Student: The target is tRNA pseudouridine synthase B from Bacteroidota.

Target sequence: MNFKTGEVLYFNKPLEWTSFNLVAKVRGALRKKLNVKKIKVGHAGTLDPLATGVMIICTGKATKRIEEFQYQTKEYIANIKLGATTPSYDLEHEIDATYPTSHLTKELVEKTLKSFIGEIQQIPPSFSACKIEGKRAYDLARKGEEVNLKPKLLVIDDIELLDCNLPDISIRVVCSKGTYIRALARDIGEALNSGAHLTGLIRIRVGNITLDDCMDPDNFYEWLDSQEIEEE

Starting nanobody, numbered sequentially along the chain: QVQLVESGGGMVQPGGSLRLSCAASGFTFRFAIMSWVRRAPGKGPEWVSTIYHGDKKINYADSVKGRFTISRDNAKNTLYLQMNSLKPEDTALYYCAAKDLVLNRYHWGQGTQVTVSS

In silico complex, binder last:
């Protein structure tokens, strides 16, 4: 292993960690192991704190490859509660409104999900890293400021209904970079003449990298100690 | 209703073979990480083997490497354990276990008894 010339590491991000928390853990461990003040460490695609799954971490000169991974197709399993929204469209906030659900059927849900396959316009969620006038929407929303986000054209390659126990559903989504699954849940709820928010989210694939390729961050120190470190 | 139902256990002489099956229902089998775990008389649970949802990764405990083969058939929602060259030490109750990625929880079967004796 040579972390200064660059390595690409695959982690399963734990629940409630930010993507930055994971990067900081890896950087801190490498600084200590290599006895250096600085080493480049970055991630190749943000996951929300309440999401888990594939996180690609690049070290050293491999950080120049981050864009390569960011453009890869992503695959998610999403758990969605129909009939209610939160301000963030996930469980980071409390329910702010409820909606009718008596009209919902498995058949209606499947039909509606299929209508999202292909090109869609998506307004990013208020709590996102999407920039507005040089500021991130996440920072503005946390300050309670009004946020006006523009639609983005995105491509959804596939959606599959995995479980339907109404008002709860689980779906598989295959999509390009820049797709917010929280906003997709919102938009599905609206298309069903109801509301929705995420109750769980797992990124199960980035390109060819799956959860099978990933390490638990809790094992990183032990794994790192077992590695033969090359110094140039 | 989530169910994991093991079958294929029984009595066999040392050196013999058995094939265990685990039929799954009530969850999305193809997105589950599947394991066999055994419990010998008077002992705690011992991990035997794991097969990941993508078929890319299979692991075995050192005690069974080269003798046991785990496999899965996602079309039939079934997990298998082919056990060859069985030893008296393999005598145990064998459980099928699932880490269900869709529901984010664990599921366990009732177990099937394997007895290896003369």
């Amino acid at each position: 292993m040579n972390f200064k010339t660059g390595e690409v590491l695959y982690f399963n991000k734990p629940l409630e960690w930010t993507s930055f928390n994971l990067v900081a853990k890896v950087r801190g461990a490498l600084r200590k192991k290599l006895n250096v003040k600085k080493i480049k460490v970055g991630h190749a695609g943000t996951l929300d704190p309440l999401a888990t799954g594939v996180m690609i971490i690049c070290t050293g000169k491999a950080t120049k490859r981050i864009e390569e991974f960011q453009y890869q197709t992503k695959e998610y399993i999403a758990n969605i509660k129909l009939g209610a929204t939160t301000p963030s469209y996930d469980l980071e906030h409390e329910i702010d409104a409820t909606y009718p659900t008596s009209h919902l059927t498995k058949e209606l849900v499947e039909k509606t999900l299929k209508s999202f396959i292909g090109e869609i316009q998506q307004i990013p969620p208020s709590f996102s890293a999407c920039k507005i006038e040089g500021k991130r929407a996440y920072d503005l929303a946390r300050k309670g400021e009004e946020v006006n986000l523009k639609p983005k054209l995105l491509v959804i390659d596939d959606i599959e209904l995995l479980d339907c126990n109404l008002p709860d559903i689980s779906i598989r989504v295959v999509c390009s970079k820049g797709t917010y699954i929280r906003a997709l849940a919102r938009d599905i709820g609206e298309a069903l003449n109801s509301g929705a928010h995420l109750t769980g989210l797992i990124r199960i694939r980035v390109g060819n990298i799956t959860l099978d390729d990933c390490m638990d961050p809790d094992n990183f120190y032990e794994w790192l100690d077992s590695q033969e470190i090359e110094e140039e | 209703q989530v169910q994991l139902v093991e079958s294929g256990g029984g009595m066999v002489q040392p050196g013999g073979s058995l094939r265990l099956s685990c039929a799954a229902s009530g969850f999305t089998f193809r997105f589950a990480i599947m394991s066999w775990v055994r419990r010998a008389p008077g002992k705690g649970p011992e991990w035997v083997s794991t097969i990941y949802h993508g078929d890319k990764k299979i692991n075995y405990a050192d005690s069974v490497k080269g003798r046991f083969t785990i496999s899965r058939d996602n079309a039939k929602n079934t997990l298998y354990l082919q056990m060859n060259s069985l030893k008296p030490e393999d005598t145990a109750l064998y459980y099928c276990a699932a880490k269900d990625l869709v529901l984010n929880r664990y599921h366990w079967g009732q177990g099937t008894q394997v007895t290896v004796s003369s």

Tutor: All structures and effects on binding here are a model's predictions, plausible perhaps, but not measured.

Student: What does the first trial, T28F/V102S written as T28->F/V102->S, do to the binder?

Tutor: T28 grazes target L162, while V102 rests against target I77 and L162 and forms a backbone hydrogen bond with N79. The modelled interface deteriorates sharply, leaving no reliable pose. Losing valine's nonpolar contact may matter, but neither swap is isolated.

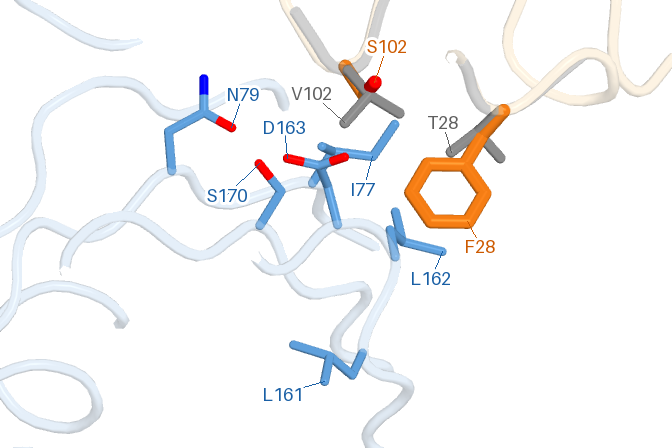
T28->F/V102->S overlaid near target I77, N79 and L162, with old side chains gray, new ones orange and target residues blue. In every panel, a dashed line is a polar contact in that particular model; the text counts only contacts that most of the models share.

Student: What about G54->P?

Tutor: G54, in CDR2, lightly touches target D212. The calculation strongly disfavors the swap and cannot place the binder with confidence. Proline restricts the backbone and lacks an amide hydrogen, either of which could upset this loop.

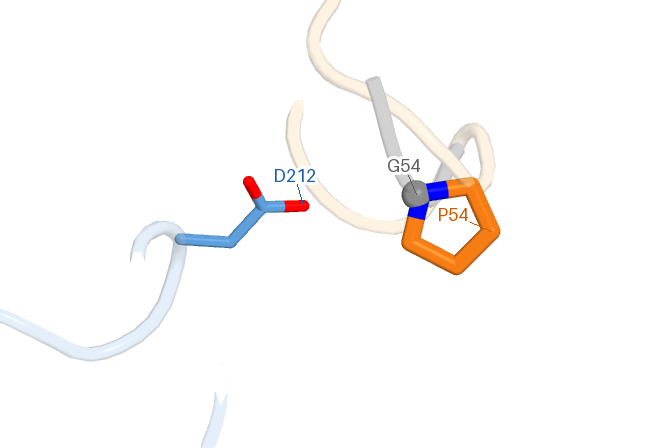
G54->P overlaid on the earlier pose beside target D212.

Student: And reversing a charge with K56->E?

Tutor: K56 forms a salt bridge with target D213, lies against D212 and hydrogen-bonds to the backbone of N208. The modelled interface deteriorates badly, and no dependable pose emerges. The two target aspartates probably repel glutamate.

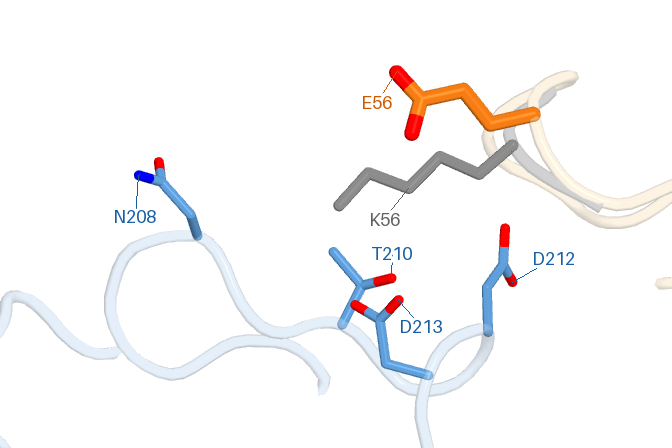
K56->E overlaid near target N208, D212 and D213.

Student: How does V102->Y fare?

Tutor: Valine, in CDR3, sits on target I77 and L162. Tyrosine is heavily disfavored by the calculation, with no trustworthy pose. Its ring may be too large for the space valine fills.

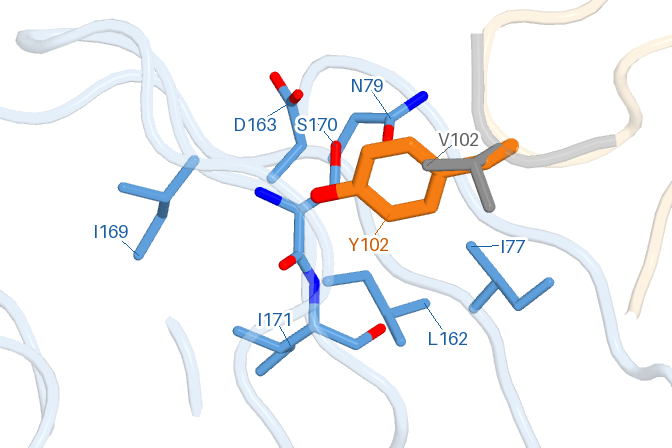
V102->Y overlaid near target I77, N79 and L162.

Student: What happens with H53->K?

Tutor: H53 just brushes target L211 and D212. The modelled interface is essentially unchanged, so the starting design remains the template. K53 makes a backbone hydrogen bond to target D212, a contact that needs no particular side chain.

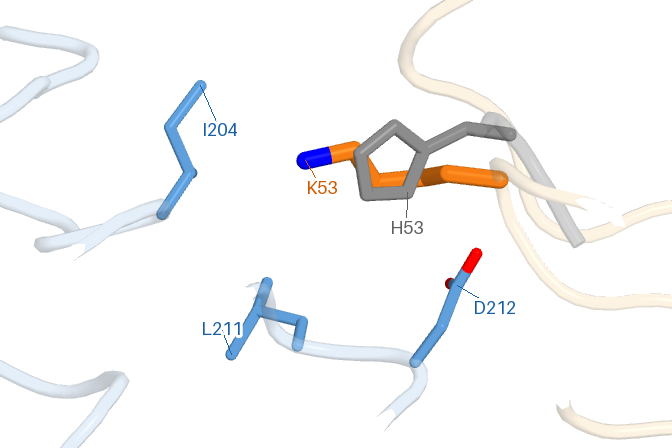
H53->K beside target I204, L211 and D212.

Student: And R30->M, in CDR1?

Tutor: R30 forms a salt bridge with target E160, though it also lies near the positive R172. Methionine is strongly disfavored by the calculation, and the pose becomes uncertain. The salt bridge apparently outweighs the nearby repulsion.

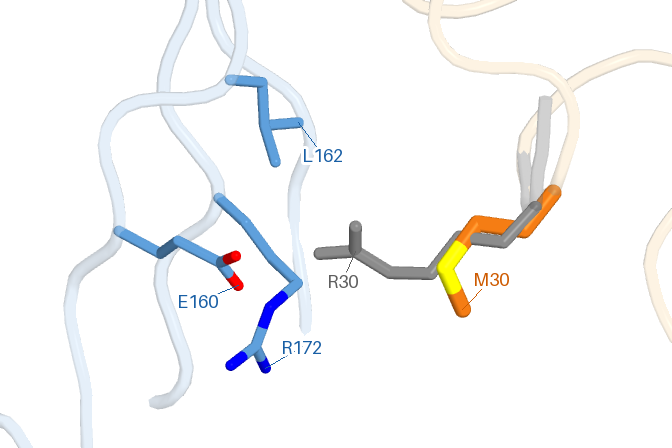
R30->M near target E160, L162 and R172.

Student: What does Y52->G do?

Tutor: Y52 makes only glancing contact with target D212. The modelled interface improves greatly, and this becomes the template. G52 hardly touches D212 either, so its own contacts do not explain the gain. Removing the ring may let CDR2 settle, since binder H53 and G54 now make backbone hydrogen bonds to D212.

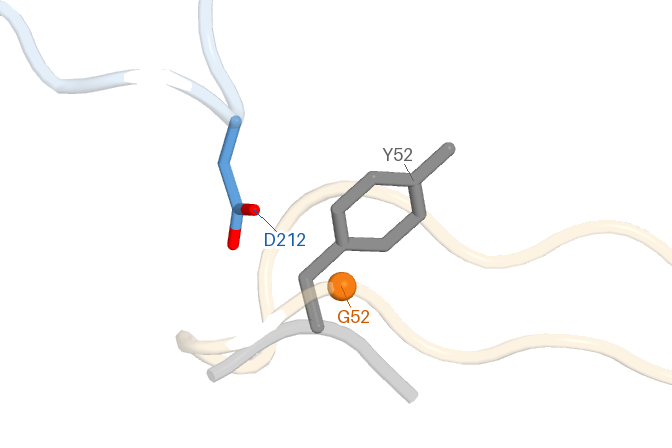
Y52->G beside target D212.

Student: On that template, what about T28->W?

Tutor: T28 skims target L162. The swap is disfavored by the calculation, although tryptophan lies against L162 and hydrogen-bonds to its backbone, and binder L101 gains contact with target I202. These added contacts leave the decline unexplained.

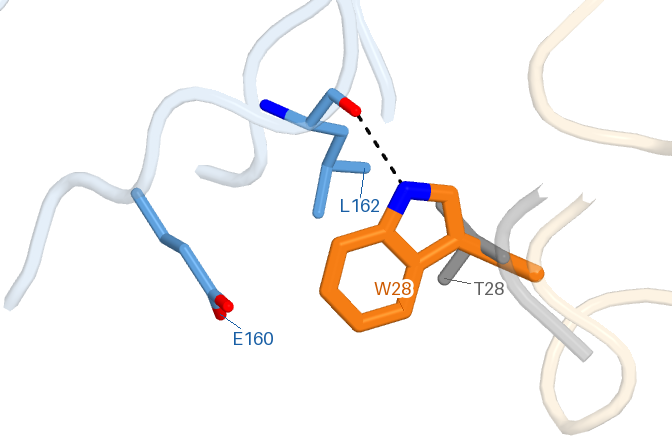
T28->W near target E160 and L162.

Student: How about H53->Y/G54->R?

Tutor: Both old residues bond to target D212 through their backbones, and H53 also leans on L211. The modelled interface holds about level, so the template stays. Y53 adds a hydrogen bond to the backbone of target I204, and R54 gains a salt bridge with target E75 and contact with T210. Possibly offsetting this, R54 approaches the positive target R205, and binder K57 loses its hydrogen bond to target C214.

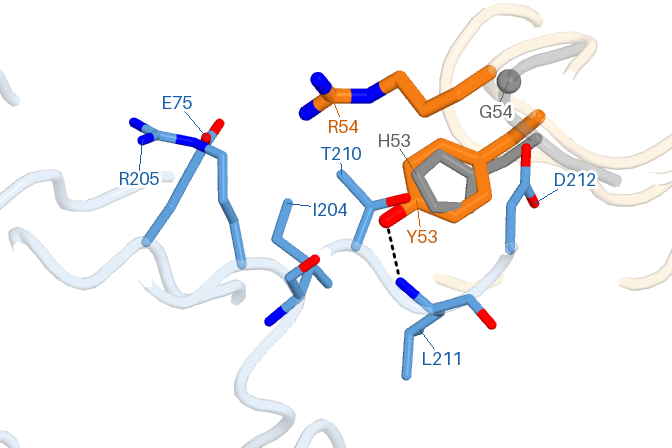
H53->Y/G54->R among target E75, I204, R205, T210 and D212.

Student: And K57->F?

Tutor: K57 rests on target D212 and hydrogen-bonds to the backbone of C214. Here the modelled interface deteriorates. Phenylalanine keeps only the D212 contact, while binder K56 gains packing against target D213. A nonpolar ring probably suits this acidic patch less than lysine does.

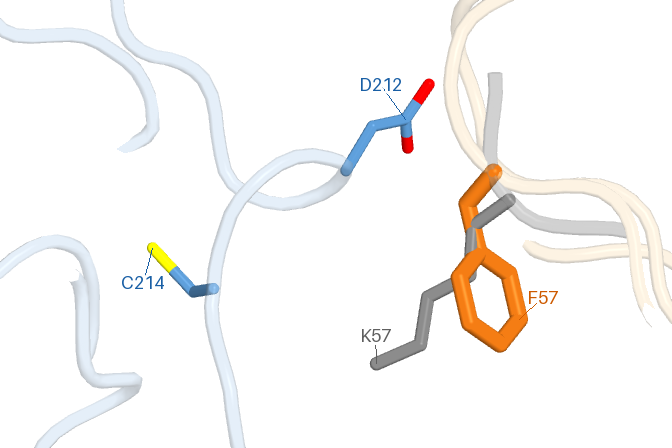
K57->F beside target D212 and C214.

Student: What comes of H53->L/V102->F?

Tutor: H53 contacts target L211 and D212, and V102 contacts target I77, L162 and N79. The calculation strongly disfavors the pair. The binder shifts pose, with L53 making no lasting contact and F102 meeting target I77, N79 and G200 through I202. Bulk at 102 is a plausible cause, as with tyrosine, but leucine may contribute.

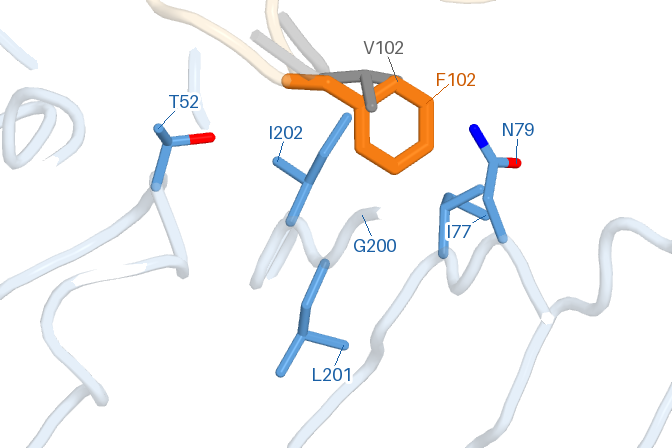
V102->F near target I77, N79 and I202, with the old binder overlaid on the new pose.

Student: What about R30->D?

Tutor: This replaces the arginine paired with target E160. The modelled interface deteriorates steeply, and aspartate finds no stable contact. Together with the methionine result, that suggests a need for a long, positive side chain.

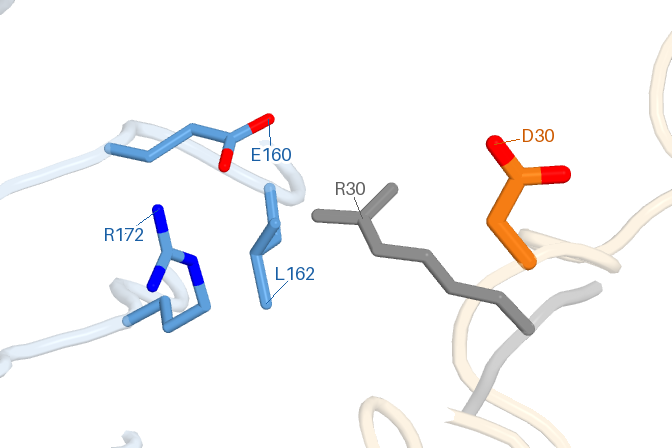
R30->D near target E160, L162 and R172.

Student: And L103->G?

Tutor: L103 lies against target D163. Glycine is disfavored by the calculation by a wide margin and keeps no steady hold on the target. The lost packing, or a floppier CDR3, could be responsible.

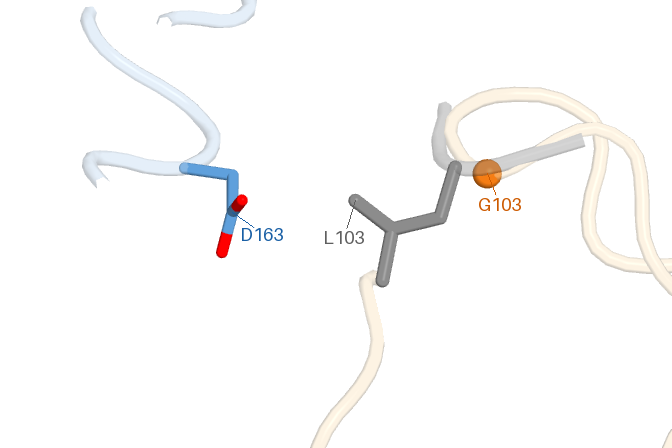
L103->G beside target D163.

Student: How does G54->A turn out?

Tutor: G54 has a backbone hydrogen bond to target D212. The modelled interface improves, and alanine joins the template. It keeps that bond and nestles against target T210 and D212, although binder K57 loses its bond to target C214. A methyl group seems to add packing while preserving the amide hydrogen that proline lacks.

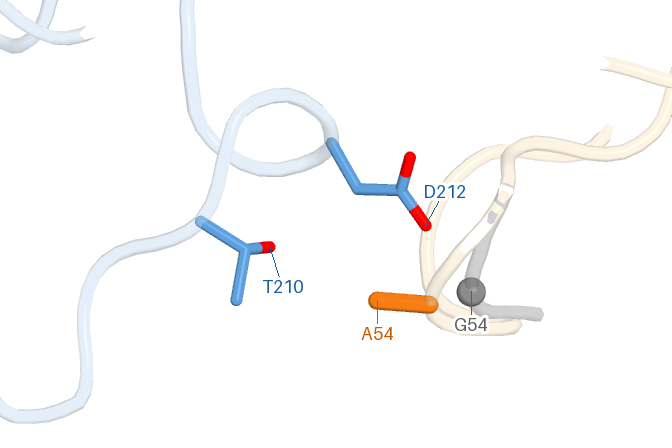
G54->A beside target T210 and D212.

Student: What about F31->G/D55->K?

Tutor: F31 sits among target I77, L162, R172 and I204, and D55 makes a backbone hydrogen bond to target D212. The modelled interface deteriorates severely, with no convincing pose. Losing the ring's broad contact is a likely cause, though the trial cannot separate the swaps.

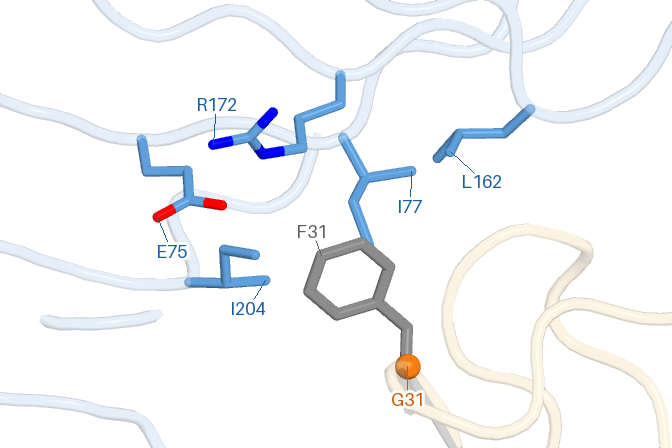
F31->G overlaid near target I77, L162, R172 and I204.

Student: And A32->S/D55->G?

Tutor: A32 has no consistent target contact, and D55 has its backbone bond to target D212. The pair is favored by the calculation and becomes the template. S32 still makes no steady contact, and G55 keeps the bond. Binder H53 now touches target I204, while binder K57 gains a backbone bond to D212 and recovers its bond to C214. Removing a negative charge near the target's aspartates may help, as may glycine's flexibility, but neither swap can take sole credit.

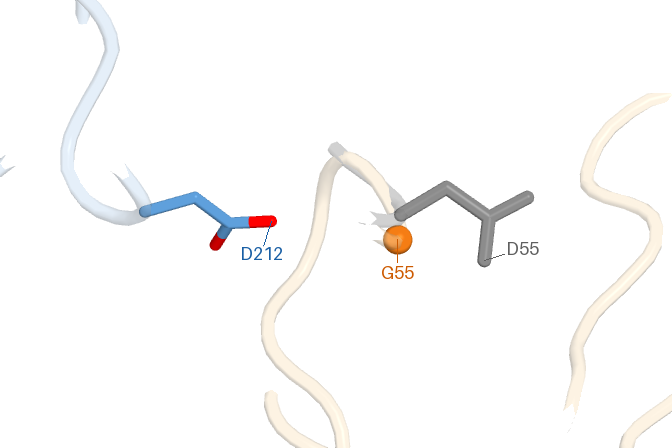
D55->G beside target D212.

Student: Which design is best overall?

Tutor: The one carrying A32->S/Y52->G/G54->A/D55->G. The calculation favors it greatly over the start and predicts its interface with confidence.

Its sequence: QVQLVESGGGMVQPGGSLRLSCAASGFTFRFSIMSWVRRAPGKGPEWVSTIGHAGKKINYADSVKGRFTISRDNAKNTLYLQMNSLKPEDTALYYCAAKDLVLNRYHWGQGTQVTVSS

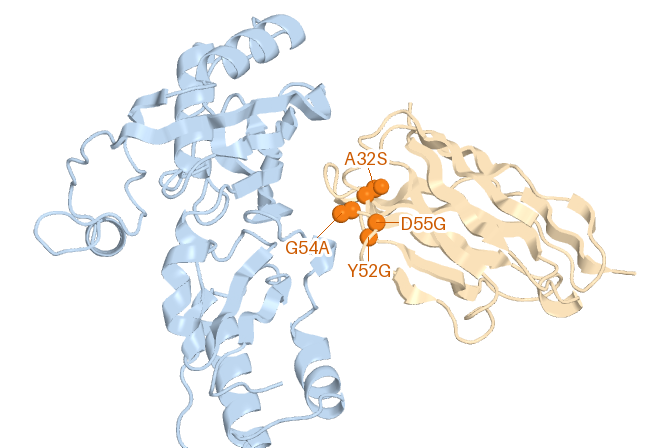
The final complex, with the target pale blue, the binder pale orange and side chains that differ from the start as orange spheres.

Student: So what does this target want from a binder?

Tutor: The predictions favor nonpolar cover for target I77, L162 and I204, supplied by the binder's aromatic F31 and compact V102, with binder L103 against target D163. They also favor positive side chains: binder R30 for target E160, K56 for target D213, and K57 beside target D212 and C214. Binder residues 53 through 57 all hydrogen-bond to target D212 through their backbones, an arrangement that seems to suit small residues at 52, 54 and perhaps 55, while 53 tolerates some variety.

They argue against acidic residues at binder positions 30 and 56, proline at 54, large rings at 28, 57 and 102, and stripping the side chain from 103 or, probably, 31.